Engineer: What surface does the binder cover? The target is a SiaC family regulatory phosphoprotein domain-containing protein from Salinivirgaceae, possibly just one domain of it.

Target sequence: MKPLTIKATRQSPEIYLDAEDGIMKFTGKSRPEDALLFYEPVITWIKQYANNPQPQTKVVFNLEYFNSSTTKVFKSFFECLCQIKEQAKALIIEWHYHEDDEDMQDVGEELASLYGLPFTFIAYNS

Starting minibinder: NEFDFDFEDGDEDEFLFKLRNFLRRKGSKRAKKLLELLDKLSQKKQKEVVREFFKFARKKDGSIKSSKDLKKFYKENEKEAAKKFEELILEKLQ

Analyst: It covers loops bearing the target's R31, Y65 and F66, and an acidic helical stretch from E102 to E110, mostly using its first helix. All structures and effects here come from computation, not experiment.

Engineer: The first step swaps G to Y at position 10 and D to L at position 13. Is predicted binding stronger or weaker?

Analyst: Far weaker. The binder's G10 grazes the target's R31 and Y65, and its D13 rests against both. The variant has no reliable pose. Added bulk or lost charge could be responsible.

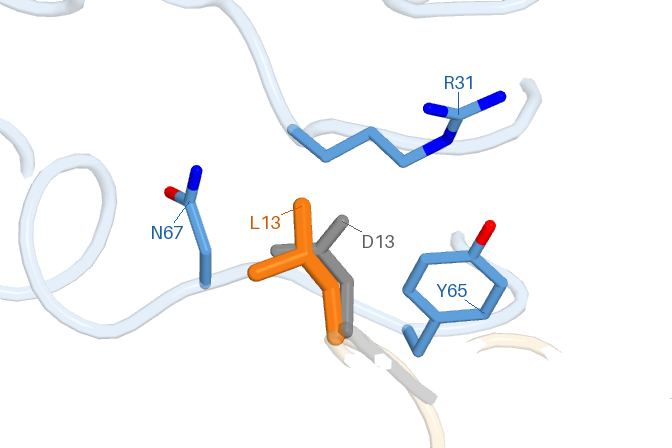
D to L at position 13, overlaid on the baseline pose near target R31, Y65 and N67, with the old side chain gray, the new orange and target residues blue. In every panel, a dashed line is a polar contact in that particular model; the text counts only contacts that most of the models share.

Engineer: Is modelled binding gained or reduced with F to L at position 17?

Analyst: Sharply reduced. The binder's F17, in helix 1, nestles against the target's Y65, F66, D103, M104 and V107. With leucine, no convincing complex emerges, probably because it cannot fill the ring's space.

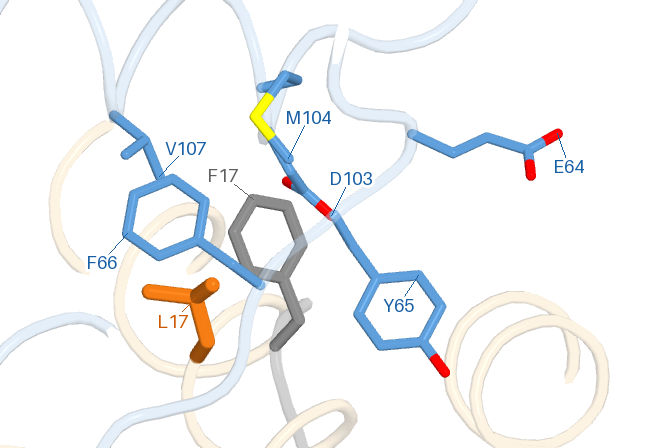
F to L at position 17, amid target Y65, F66, M104 and V107.

Engineer: True or false: G to D at position 10, alone, lowers predicted binding.

Analyst: False; it is about equal, so the baseline stays. The binder's D10 forms a salt bridge with target K29 and a backbone hydrogen bond to Y65, but its D9 loses a bridge to target R31. The changes may cancel.

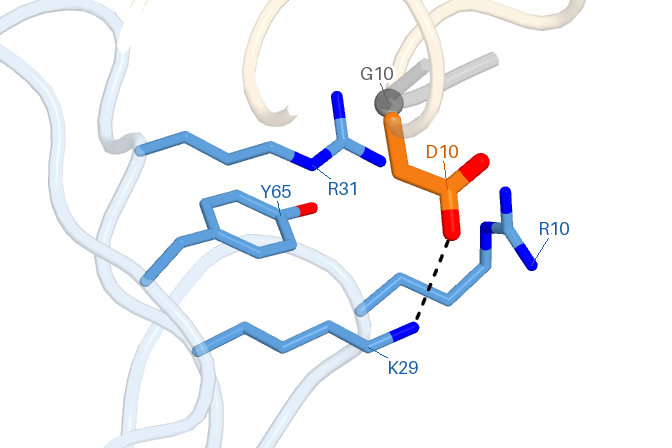
G to D at position 10, near target K29, R31 and Y65.

Engineer: D to Y at position 6, with E to L at position 14: stronger or weaker?

Analyst: Much weaker in the model. The binder's D6, in a loop, has no lasting target contact, while E14 leans on target Y65. The variant cannot be placed reliably, and either swap could be why.

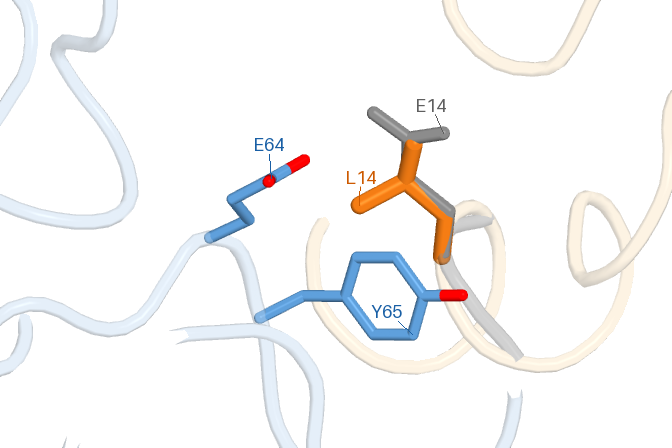
E to L at position 14, overlaid on the baseline pose near target E64 and Y65.

Engineer: Is binding gained or reduced by D to E at position 9 and K to E at position 71?

Analyst: Predicted binding is greatly reduced. The binder's D9 pairs with target R31, and K71, in helix 4, with target E102 and D103. No dependable pose remains. Repulsion between those acids and the new E71 is plausible, but that swap isn't isolated.

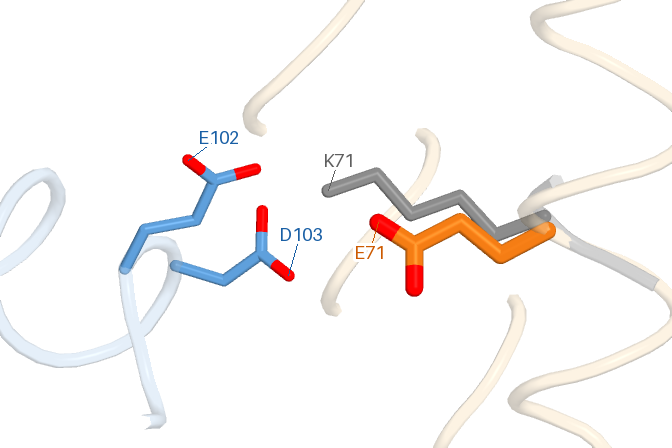
K to E at position 71, overlaid on the baseline pose near target E102 and D103.

Engineer: True or false: with R to K at position 24, the binder falls behind the baseline.

Analyst: True, far behind in predicted binding. The binder's R24 lies against target E110 and forms a salt bridge with it. Lysine keeps the charge but leaves the pose uncertain, suggesting that arginine's reach and broad tip matter.

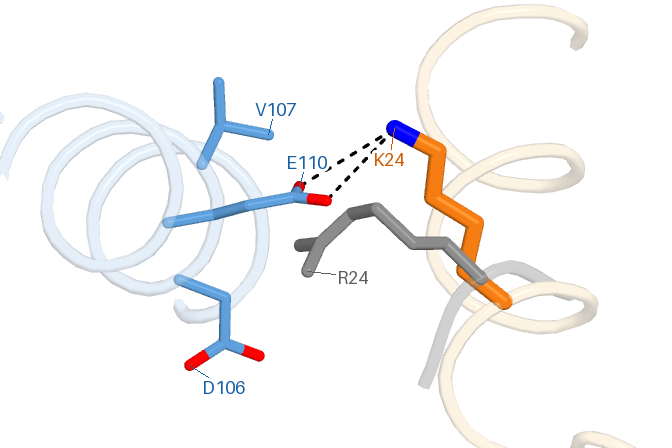
R to K at position 24, near target D106, V107 and E110.

Engineer: Stronger or weaker with N to R at position 21?

Analyst: Far weaker, as computed. The binder's N21 hydrogen-bonds to target D103 and D106 and touches V107. Arginine complements acids yet gives no trustworthy pose, perhaps being too long for this spot.

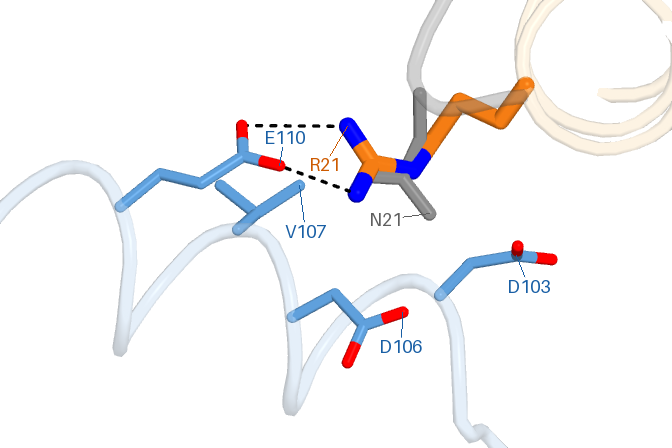
N to R at position 21, near target D103, D106 and V107.

Engineer: Is binding gained or reduced with R to K at position 30?

Analyst: Gained, by prediction, and this becomes the baseline. Neither side chain at this helix 2 position makes steady contact with the target, so the contacts don't explain it.

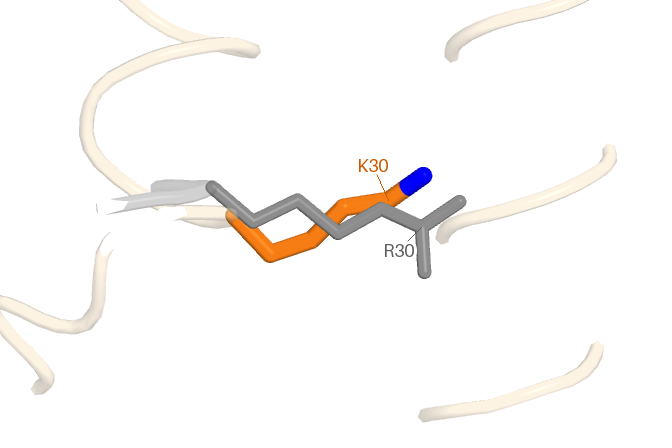
R to K at position 30, with no target residue close enough to draw.

Engineer: True or false: G to D at position 10 with L to I at position 19 weakens predicted binding.

Analyst: True. The binder's D10 keeps glycine's backbone bond to target Y65 and adds a bridge to K29, while its D9 loses one to target R10. Neither residue at position 19 engages the target. D10 was neutral earlier, so suspicion falls on isoleucine, a poorer helix former, though the baseline differs now.

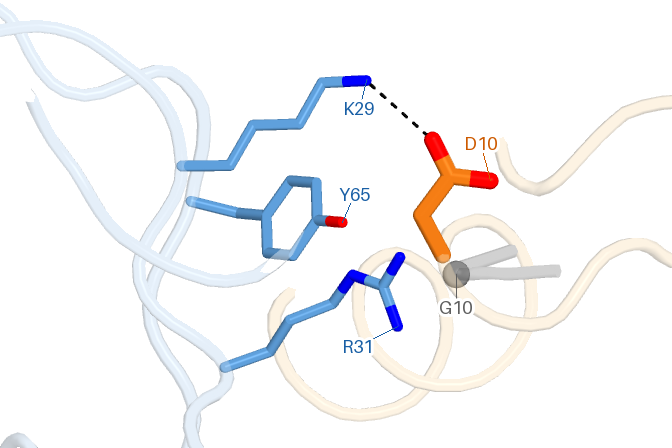
G to D at position 10, beside target K29, R31 and Y65.

Engineer: F to L at position 17 on this baseline: stronger or weaker?

Analyst: Again far weaker in the prediction. The ring's fit against target Y65, F66, M104 and V107 gives way to an unresolved pose. Hydrophobicity alone seems insufficient.

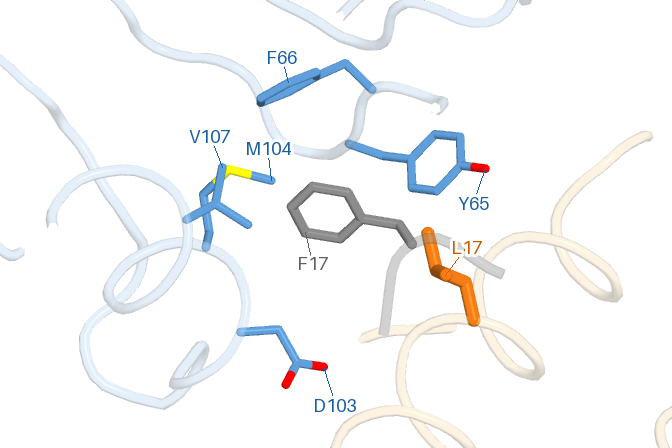
F to L at position 17, beside target Y65, F66, D103, M104 and V107.

Engineer: Gained or reduced with E to V at position 14 and R to L at position 20?

Analyst: Modelled binding is heavily reduced. The binder's V14 still meets target Y65, but L20 only brushes target S68, where arginine sat snugly. Its Q43 shifts from target E33 toward R31, D9 loses its bridge to R31, and N21 loosens against D103. Neither swap can be singled out.

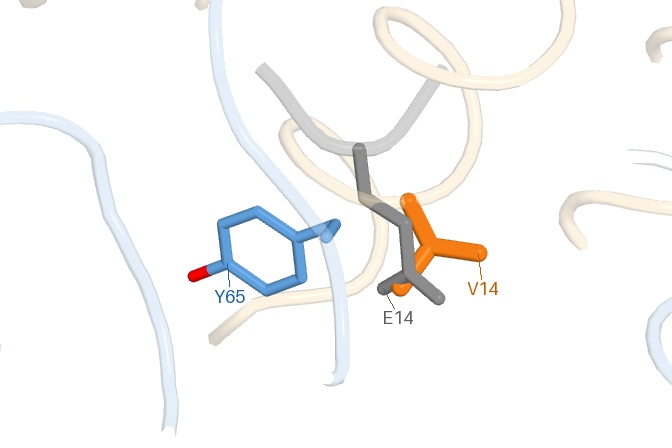
E to V at position 14, beside target Y65.

Engineer: True or false: D to E at position 13 leaves the binder below the baseline.

Analyst: True; expected binding is far lower. Aspartate fits against target R31 and Y65, whereas glutamate yields no credible placement. The charge is unchanged, so the extra length is the likely problem.

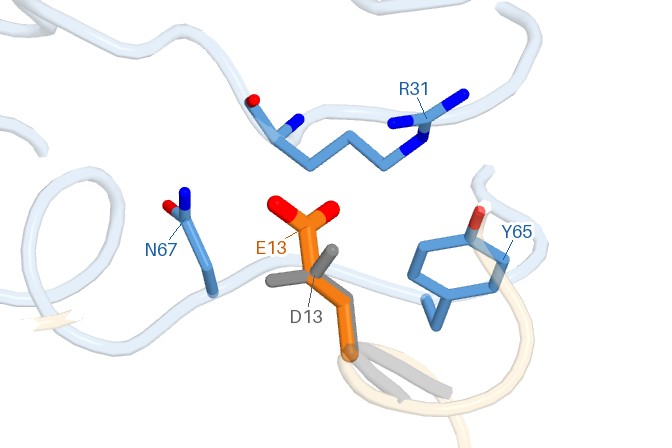
D to E at position 13, overlaid on the baseline pose near target R31, Y65 and N67.

Engineer: R to Y at position 25 and Q to N at position 43: stronger or weaker?

Analyst: Predicted to be much weaker. The binder's R25 bridges to target D106, and Q43, in helix 3, hydrogen-bonds to target N67, S69 and the E33 backbone. The variant's pose is uncertain; lost charge, shorter reach or both may contribute.

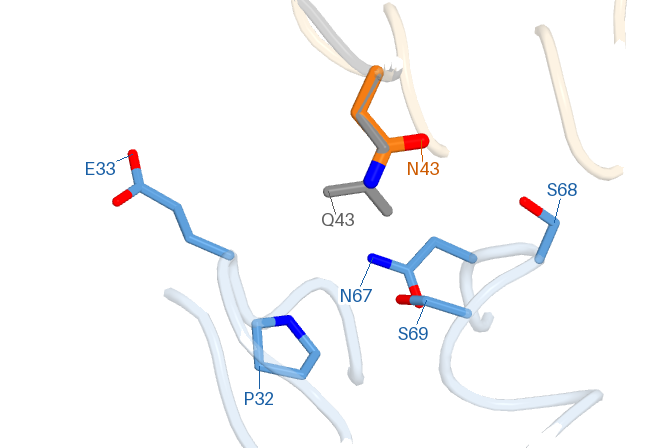
Q to N at position 43, overlaid on the baseline pose near target E33, N67 and S69.

Engineer: Gained or reduced with E to Q at position 14 plus F to L at position 17?

Analyst: Greatly reduced, computationally. Both original residues touch target Y65, and no reliable pose survives. Leucine alone already does this, so we learn little about glutamine.

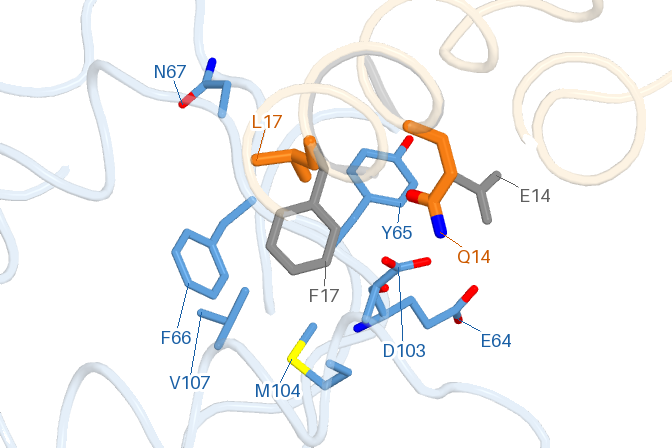
F to L at position 17 and E to Q at position 14, overlaid on the baseline pose near target Y65, F66 and M104.

Engineer: True or false: D to W at position 13 with K to N at position 18 lowers predicted binding.

Analyst: True, by a wide margin, with no settled pose. Tryptophan may crowd target R31 and Y65, where aspartate sat. Asparagine also cannot reproduce the salt bridges from the binder's K18 to target D101 and D103.

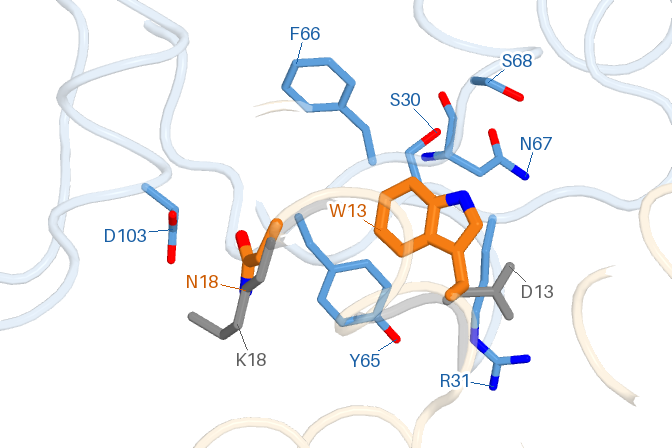
D to W at position 13 and K to N at position 18, overlaid on the baseline pose near target R31, Y65 and D103.

Engineer: Stronger or weaker with E to F at position 14 and F to I at position 17?

Analyst: Far weaker as modelled, without a dependable pose. A ring at position 14, by target Y65, evidently doesn't make up for removing the one beside M104 and V107, though the two effects are inseparable.

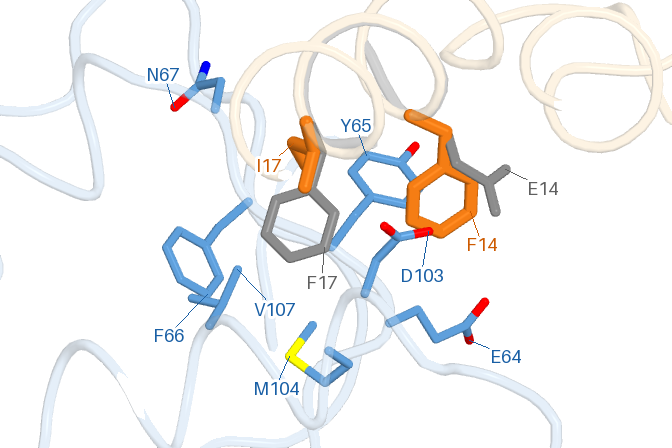
F to I at position 17 and E to F at position 14, overlaid on the baseline pose near target Y65, M104 and V107.

Engineer: Gained or reduced with G to D at position 10 and V to A at position 50?

Analyst: Predicted binding is gained, making this the baseline. Glycine offered a backbone bond to target Y65; aspartate packs against and hydrogen-bonds to Y65 and bridges to K29. Position 50, in helix 3, stays off the target, but the binder's Q43 settles against target E33 and N67, losing its bond to S69. Alanine might let that helix adjust, but is never tested alone.

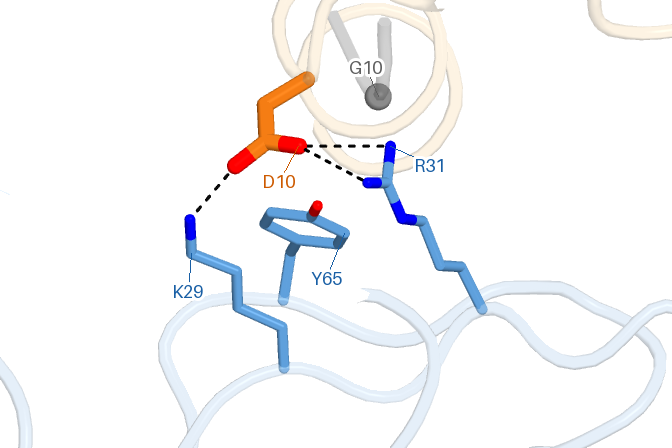
G to D at position 10, with target K29, R31 and Y65.

Engineer: True or false: N to Q at position 21 with Q to D at position 43 trails the baseline.

Analyst: True; predicted binding is lower. The binder's Q21 hydrogen-bonds to target E110 instead of D103 and D106, while D43 bonds to target S68 and S69 but lets go of E33. The binder's R25 gains a bridge to target E102, and K18 loses one to D101. The rearranged network appears less suitable.

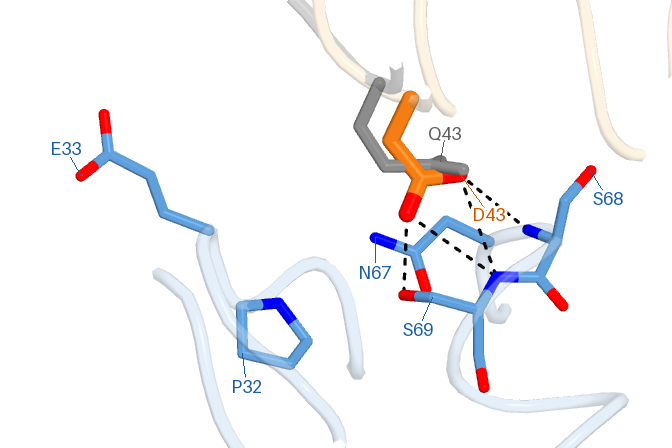
Q to D at position 43, near target E33, N67, S68 and S69.

Engineer: Which design is best overall?

Analyst: The one carrying R to K at position 30, G to D at position 10 and V to A at position 50. It has a confident modelled interface and far better predicted binding than the start.

Final sequence: NEFDFDFEDDDEDEFLFKLRNFLRRKGSKKAKKLLELLDKLSQKKQKEVAREFFKFARKKDGSIKSSKDLKKFYKENEKEAAKKFEELILEKLQ

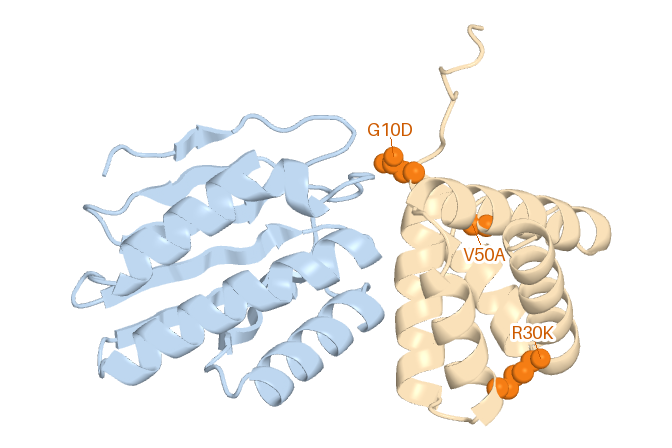
The final complex, with the target pale blue, the binder pale orange and changed side chains as orange spheres.

Engineer: So what does this target want?

Analyst: The predictions favor a binder with aromatic F17 against the target's Y65, F66, M104 and V107. Toward the target's basic loop, they favor short acids: D13 by R31 and, in some settings, D10 by K29. Toward its acidic stretch, they favor compact, hydrogen-bonding N21 and positive K18, R24, R25 and K71. They also lean toward keeping the binder's E14 by target Y65, R20 by S68 and Q43 by E33 and N67, though these, like K18, R25 and K71, change only in pairs.

Avoid shrinking position 17, lengthening 13 or 21, or substituting lysine at 24. Here, matching charge or hydrophobicity seems insufficient without matching shape.